The surface this antibody covered was a short loop and the helices around it, rich in lysine and arginine and offering exposed backbone for hydrogen bonds. It belonged to a helix-hairpin-helix DNA-binding motif class 1 domain-containing protein from Rubritalea. Every structure and outcome described here was computed, and none was measured.

The target sequence was: MALDSNKVITESISINTSSRDELMQLPGIGETTANAIIEGRPFKLVTDITKVRGIGPKTLEKLKPYITL

The starting antibody Fv was: VH: QVQLVQSGAEVKKPGASVKVSCKASGYIDDSYSMHWVRQAPGQGLEWIGEFVPYNDALNYNEKFKSKATMTVDTSTNTAYMELSSLRSEDTAVYYCASLPYDEDVDQGLYWGQGTLVTVSS VL: DIQMTQSPSSLSASVGDRVTITCSASSSVRRLYWYQQKPGKAPKLLIYDASTLESGVPSRFSGSGSGTDYTFTISSLQPEDIATYYCQQDTRVPLTFGQGTKVEIK

Co-folded model of the target and the binder:
């Protein structure tokens, strides 16, 4: 499920270590994209997530507040 | 609105190379990638590869990795695809296309008119 | 690779008939496109994201489905709809197309 619009995220989701289910909490990240993130690990920079198909500049902008290495 | 205009038809002998161009006539958002697709006579569509401007990635279909080389000249908004060591089975119409890369893109897909490359003795 | 299988490969129908084309993916896909291609022309986008009509596309065209199974429908076939129709996935490299469905008028 996408994050609740009323919630403030106090905990970052690691693009290198979080589980598929945790990744799927990210806005716009479904099972297929979460699997692709895991397949693309490890990432050296947060912005390297854009090498995952479907994650371009607009999607990255949505993810930035919630993700870390 | 973007228009993709490709170079004209080419006739080549086996073993030669050809370079097809695809010029964009407007702004292409970084959320799109530039693709090359071929269609042999009477056949379906085959994806050759893509260039992703946002991160400079080049993704090739393994089938075409040793055949095709994609480049971009950003100063002229022109994409190029060079086909090497041409064989008769490379005879096809080659299309460029601008397709969404980012999942959040409002959809506007653009195709070039196609470039016929004929390889014959 | 994600294999896209269209059915049927060809069909012949009368003006006014409902036409249905299916597209089956070998694994789940996110966004699915439907194209119309007439001889000598580039493919033309009709439907993106499985069910959304591209601007300017007549409402007789529609799409549905999710996951691995997708359907494209022409509610009332017109003479100008003679073409080959392709589905396409953009979830995983290499991007792949269905083999195409040739639609003809009886």
């Amino acid at each position: 499920m996408a994050l609740d619009s009323n919630k403030v995220i106090t905990e970052s989701i690691s693009i290198n270590t979080s589980s598929r289910d945790e990744l799927m909490q990210l806005p716009g990240i479904g099972e297929t994209t979460a699997n692709a993130i895991i397949e693309g690990r490890p990432f050296k920079l947060v912005t390297d997530i854009t090498k995952v198909r479907g994650i371009g500049p607009k999607t990255l902008e949505k993810l930035k507040p919630y993700i870390t290495l | 609105q973007v228009q993709l205009v490709q170079s004209g038809a080419e006739v080549k002998k086996p073993g030669a190379s050809v370079k097809v161009s695809c010029k964009a006539s407007g702004y292409i958002d970084d959320s799109y990638s530039m693709h090359w697709v071929r269609q042999a006579p009477g056949q379906g569509l085959e994806w050759i590869g893509e260039f992703v401007p946002y991160n400079d990635a080049l993704n090739y279909n393994e089938k075409f990795k040793s055949k095709a080389t994609m480049t971009v000249d950003t100063s002229t908004n022109t994409a190029y695809m060079e086909l090497s060591s041409l064989r008769s089975e490379d005879t096809a119409v080659y299309y460029c296309a601008s397709l969404p890369y980012d999942e959040d893109v409002d959809q506007g897909l653009y195709w070039g008119q196609g470039t016929l490359v004929t390889v014959s003795s | 690779d994600i294999q896209m299988t269209q059915s049927p490969s060809s069909l012949s129908a009368s003006v006014g008939d409902r036409v249905t084309i299916t597209c089956s993916a070998s694994s789940s896909v996110r966004r699915l496109y439907w194209y119309q291609q007439k001889p000598g022309k580039a493919p033309k986008l009709l439907i993106y994201d499985a069910s959304t009509l591209e601007s300017g596309v007549p409402s007789r065209f529609s799409g549905s489905g999710s996951g691995t199974d997708y359907t494209f429908t022409i509610s009332s076939l017109q003479p100008e709809d003679i073409a080959t129709y392709y589905c396409q996935q953009d979830t995983r490299v290499p991007l792949t197309f269905g083999q195409g469905t040739k639609v003809e008028i009886k």

Heavy-chain residues carry the prefix H:, light-chain residues L:, and target residues none, with numbering sequential along each chain. Each round was made from and compared with the best design so far, called the reference.

At the start, CDR-H3 residues H:Y101 to H:D104 lay along the target from T50 to K62. From CDR-H2, H:E50 paired with R53, while H:Y54 and H:N55 met T50. CDR-L3 reached T32, E39 and R53.

Round one combined H:S31→D with H:Y101→F, and predicted affinity was lower. The CDR-H1 serine had only grazed P57 and K58. The tyrosine had hydrogen-bonded to the backbone of T50 and V52 and rested against R53, I55 and G56. The variant could not be placed reliably, so the missing hydroxyl was only a suspect, and neither swap could be blamed alone.

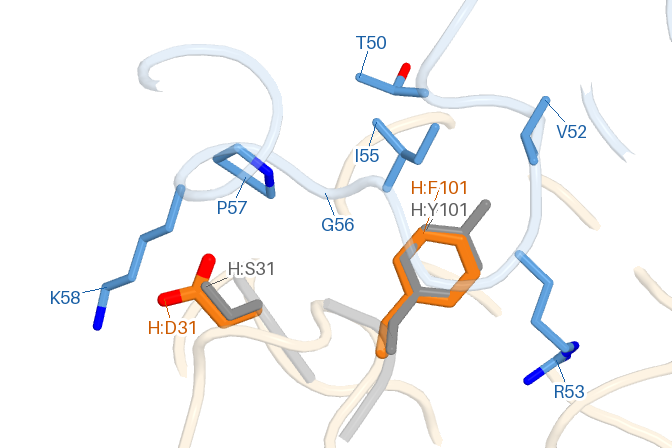
H:Y101→F and H:S31→D, with old side chains gray, new ones orange, and target residues including T50, V52, P57 and K58 blue. In every panel, a dashed line is a polar contact in that particular model; the text follows the consensus of the predictions, so the two can differ.

Round two, H:D104→T, left predicted affinity about the same. The aspartate had formed a salt bridge with K62. Threonine gave that up, but still touched K62, kept the hydrogen bond to T59 and added contact with K58. A negative charge seemed dispensable here.

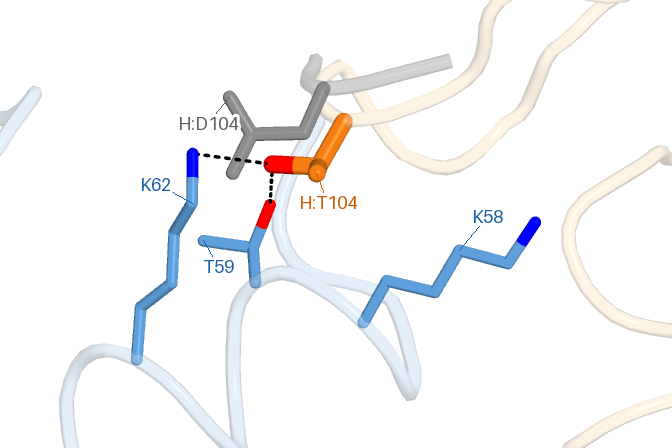
H:D104→T beside K58, T59 and K62.

In round three, H:S31→D with H:L99→R was computed to be strongly unfavorable. The serine had been peripheral, and the CDR-H3 leucine had no persistent target contact. No dependable binding arrangement emerged to explain the result, though arginine may have disturbed the loop or been repelled by this basic surface.

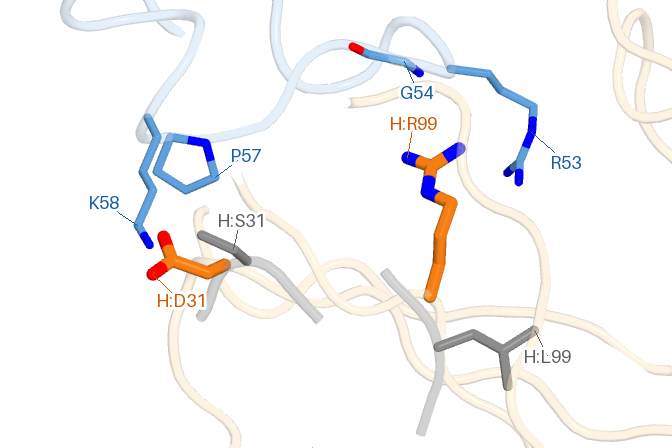
H:S31→D and H:L99→R with R53, G54, P57 and K58.

Round four paired H:E50→V with L:D90→M, and the modelled interaction got much weaker. The glutamate had formed a salt bridge with R53, which the CDR-L3 aspartate also brushed. The new contacts were uncertain, but making both acids hydrophobic plausibly left that arginine without a charge partner.

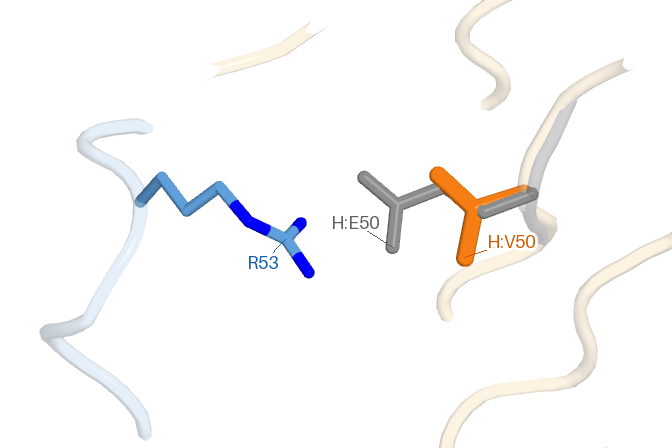
H:E50→V near R53, with the variant laid onto the earlier design's pose.

The predicted effect of H:N55→F in round five was negative. A hydrogen bond to the T50 backbone gave way to ring contacts with T50 and K51. Although L:D90 gained a salt bridge with R53, H:Y101 lost its bond to V52 and its contact with I55, and L:T91 left T32. The bulkier residue apparently unsettled the fit.

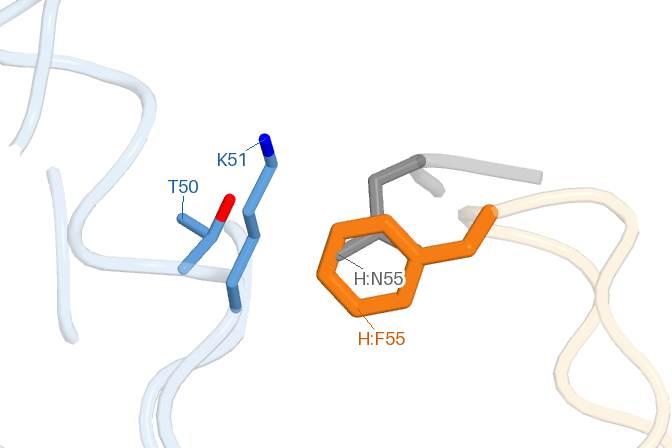
H:N55→F beside T50 and K51.

Round six tried H:Y101→F with L:T91→N, and the modelled interaction got weaker. The CDR-L3 asparagine touched T32 as threonine had, but phenylalanine retained only the contact with G56. H:N55 also lost its bond to T50, while L:D90 gained a salt bridge with R53. This again suggested that the tyrosine hydroxyl mattered, without isolating it.

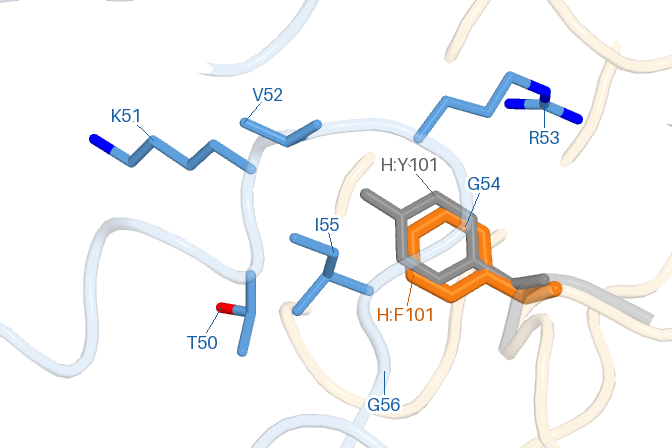
H:Y101→F against the target stretch from T50 to G56.

With H:D102→M in round seven, predicted affinity was far lower. The aspartate had hydrogen-bonded to the backbone of G56, K58 and T59, and to the T59 side chain. A helix begins there, and the free amide groups of a first helical turn suit a carboxylate. The variant's position was unresolved, but methionine presumably could not fill that role.

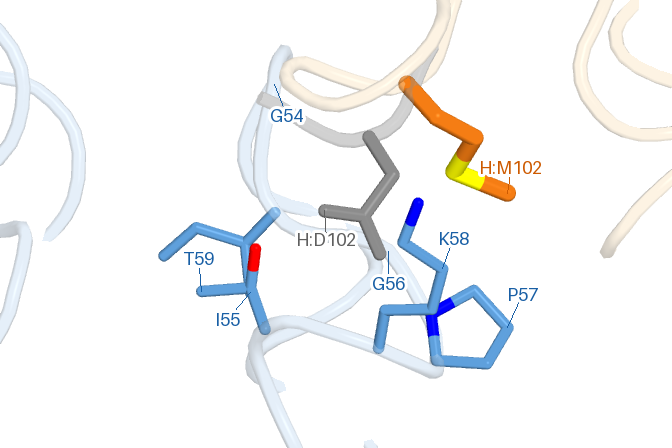
H:D102→M with target residues G54 to T59.

Round eight, H:E103→D, was computed to be favorable, and the variant became the reference. Both acids lay against G54 and made the same main-chain hydrogen bond with it. Neighboring H:D104 gained contact with K58, so the shorter side chain may have let the loop settle, although its own contacts did not explain the gain.

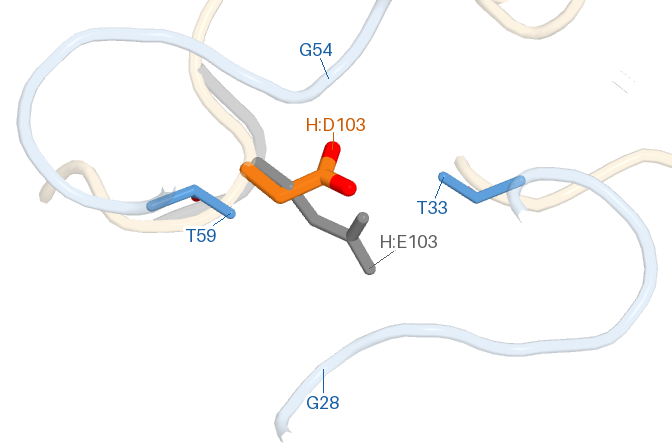
H:E103→D with G28, T33, G54 and T59.

In round nine, H:Y101→E had a strongly negative predicted effect. Glutamate kept the main-chain bond to G54 and touched P57, but lost the bonds that tyrosine made in this reference to the backbone of T50, K51 and V52, along with its packing. H:D104 also lost packing against K58 and K62. Complementing the target's charge was evidently no substitute for fitting its loop.

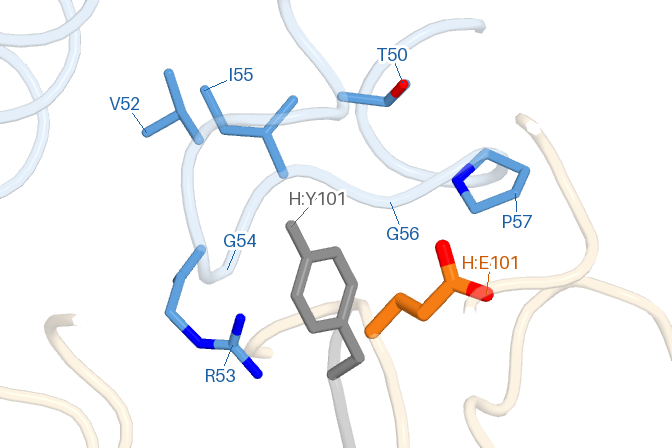
H:Y101→E near T50 and the stretch from V52 to P57.

Round ten brought H:N55→Y and L:S28→E, and predicted affinity was much lower. Like phenylalanine, tyrosine traded the T50 backbone bond for contact with T50 and K51, and H:Y101 again lost I55. In CDR-L1, a serine that had skimmed T32 became an acid near the target's E31. Bulk and charge repulsion could both have contributed.

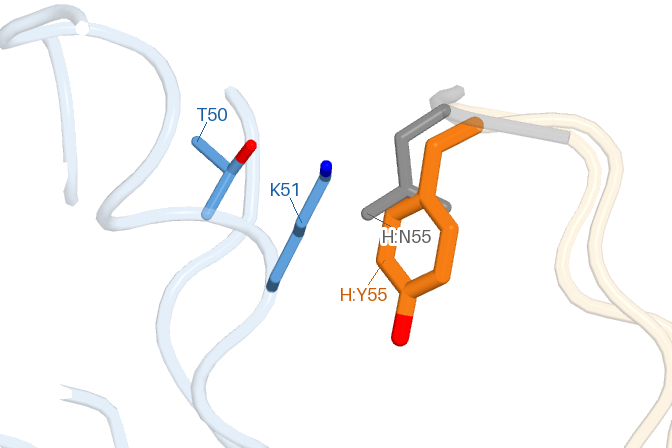
H:N55→Y beside T50 and K51.

After H:Y54→A in round eleven, the modelled interaction got stronger, and the swap was kept. Tyrosine had leaned on T50 and P57, whereas alanine touched only P57. The contacts alone did not account for the improvement, but perhaps the large ring cost more to accommodate than it returned.

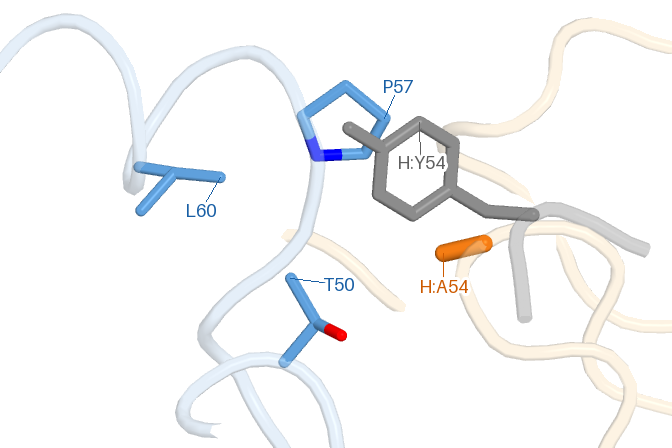
H:Y54→A with T50, P57 and L60.

Round twelve joined H:D104→S to L:T91→N, and predicted affinity was higher, so both entered the reference. Serine stayed against K58 and replaced the K62 salt bridge with hydrogen bonds to T59 and K62. The light-chain position only grazed T32 and R53, before and after. Around R53, L:R31 moved into contact despite their like charges, while L:R30 lost a backbone bond and L:L95 lost its packing. The serine's bonds offered a plausible explanation, but neither swap was tested alone.

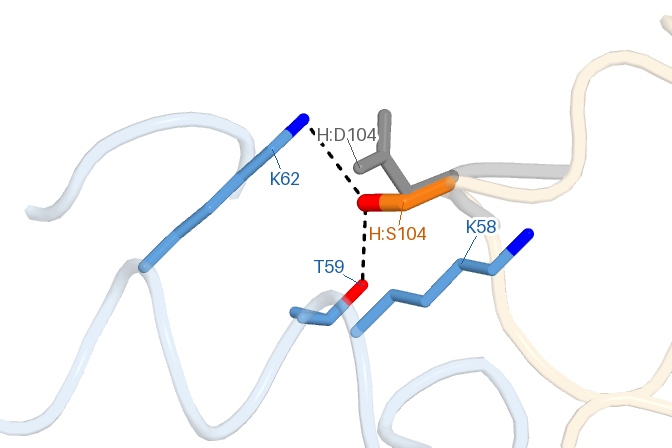
H:D104→S beside K58, T59 and K62.

H:Y101→K, in round thirteen, was computed to be highly unfavorable. Lysine hydrogen-bonded to the backbone of T50, V52 and I55 and kept the main-chain bond to G54, but the ring's packing against R53, I55 and G56 was gone. The H:N55 bond also shifted from the backbone of T50 to its side chain. Hydrogen bonding without the ring appeared insufficient, and the positive charge may have added a penalty.

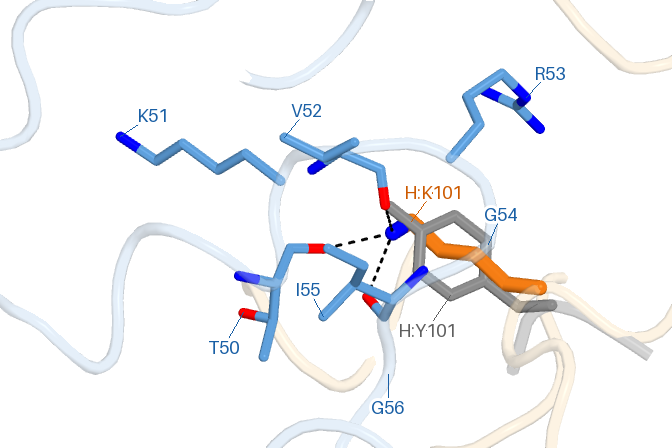
H:Y101→K with target residues T50 to G56.

Round fourteen, L:R92→K, had a roughly neutral predicted effect and was not kept. The arginine's salt bridge with E39 disappeared, lysine merely brushed R53, and L:R31 stopped packing against R53. That salt bridge seemed to contribute little overall.

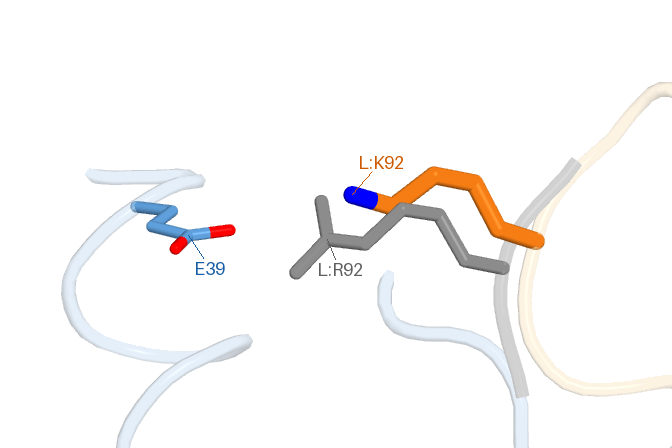
L:R92→K and the target's E39.

In round fifteen, L:R31→F made the modelled interaction weaker. This CDR-L1 arginine had rested against R53, while phenylalanine found no lasting contact. Arginines can stack despite their shared charge, so the packing may have been worth more than the repulsion cost.

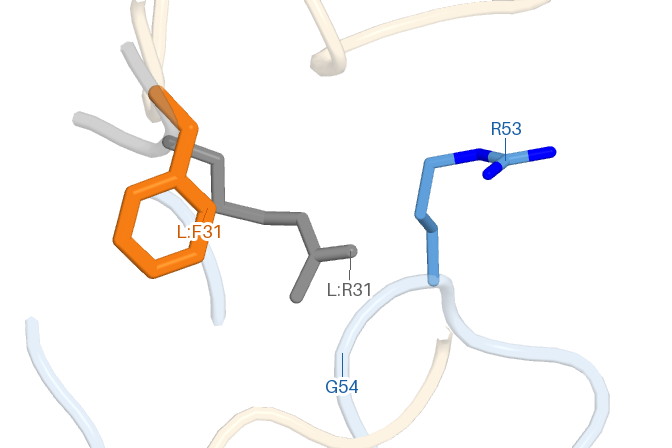
L:R31→F near R53 and G54.

Predicted affinity was essentially unchanged by H:D29→Q in round sixteen, and the reference stood. A glancing contact from CDR-H1 to K58 became a hydrogen bond. The new bond may simply have balanced the lost attraction between acid and lysine.

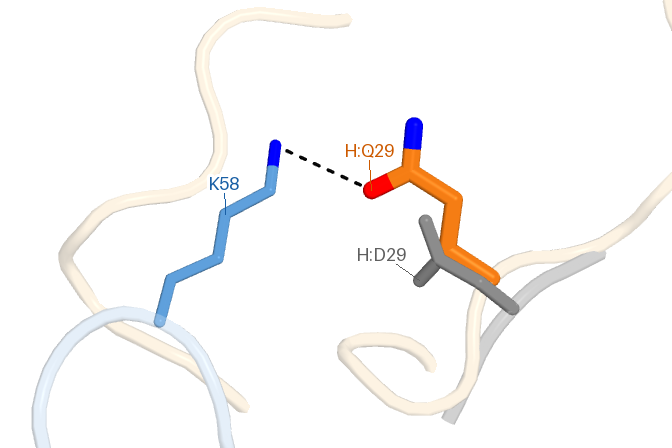
H:D29→Q beside K58.

Round seventeen, H:D30→E, was computed to be about neutral and was not carried forward. Either acid only skimmed P57, and L:R31 lost its packing against R53 without evident cost. Side-chain length seemed to matter little at this edge of the interface.

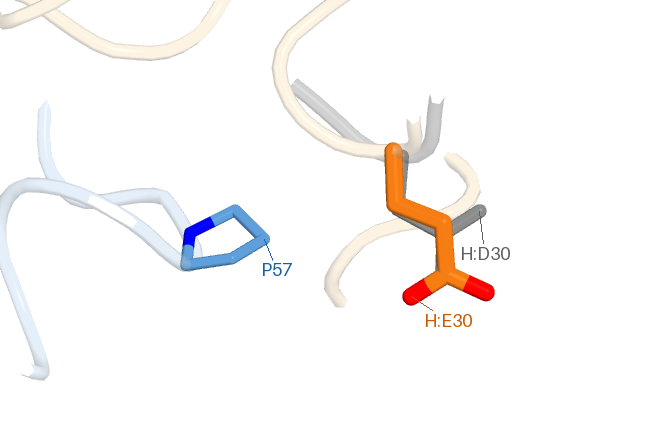
H:D30→E near P57.

Round eighteen tried H:D102→E, and the modelled interaction got far weaker. Glutamate preserved the hydrogen bonds to G56, K58 and T59, but no longer packed against T59. H:D103 lost both its bond and its packing with G54, and H:S104 lost K58. The longer side chain probably reached the same site only by displacing the loop around it.

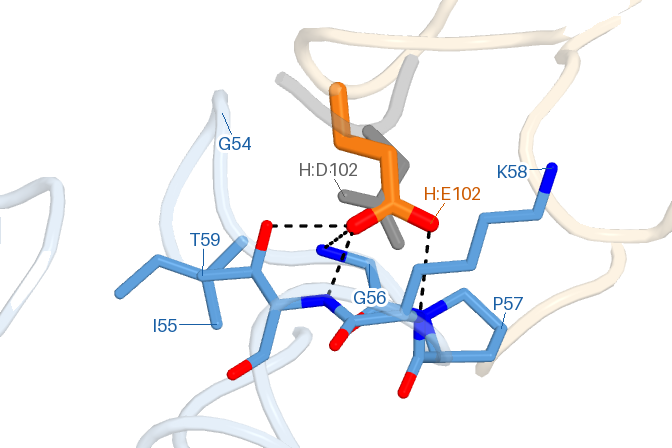
H:D102→E with target residues G54 to T59.

The best design overall came from round twelve and carried H:Y54→A, H:E103→D, H:D104→S and L:T91→N. Its predicted affinity was far higher than that of the start, and its interface was modelled with confidence.

Its sequence was: VH: QVQLVQSGAEVKKPGASVKVSCKASGYIDDSYSMHWVRQAPGQGLEWIGEFVPANDALNYNEKFKSKATMTVDTSTNTAYMELSSLRSEDTAVYYCASLPYDDSVDQGLYWGQGTLVTVSS VL: DIQMTQSPSSLSASVGDRVTITCSASSSVRRLYWYQQKPGKAPKLLIYDASTLESGVPSRFSGSGSGTDYTFTISSLQPEDIATYYCQQDNRVPLTFGQGTKVEIK

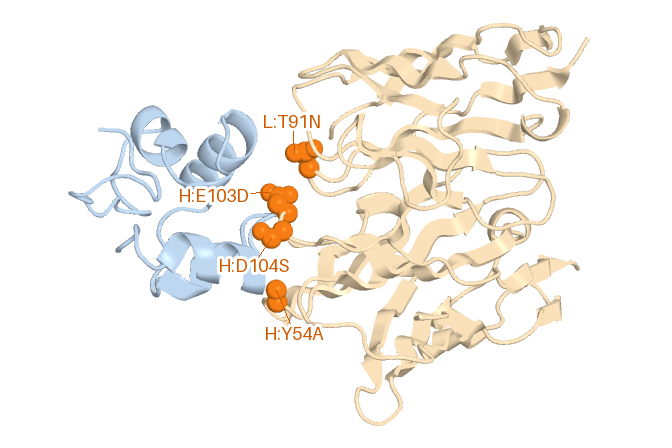
The whole final complex, with the target pale blue, the binder pale orange, and side chains that differ from the start as orange spheres.

Taken together, the predictions favored a binder that gripped the target's exposed backbone from T50 to T59. They favored tyrosine at H:101, supplying both a ring and a hydroxyl, and aspartate at H:102, placing a short carboxylate at the start of the helix. Around these, compact residues did best: aspartate at H:103, alanine at H:54, a hydrogen-bonding asparagine at H:55, and a small polar residue at H:104 that did not need a charge. Near R53, they favored keeping L:R31 and the acids H:E50 and L:D90, although the acids were changed only as a pair. H:29, H:30 and L:92 tolerated the mild swaps tried.

The predictions argued against aromatic bulk at H:55, stripping the acids from around R53, and every replacement tried for H:Y101 or H:D102, even one that added a single methylene group.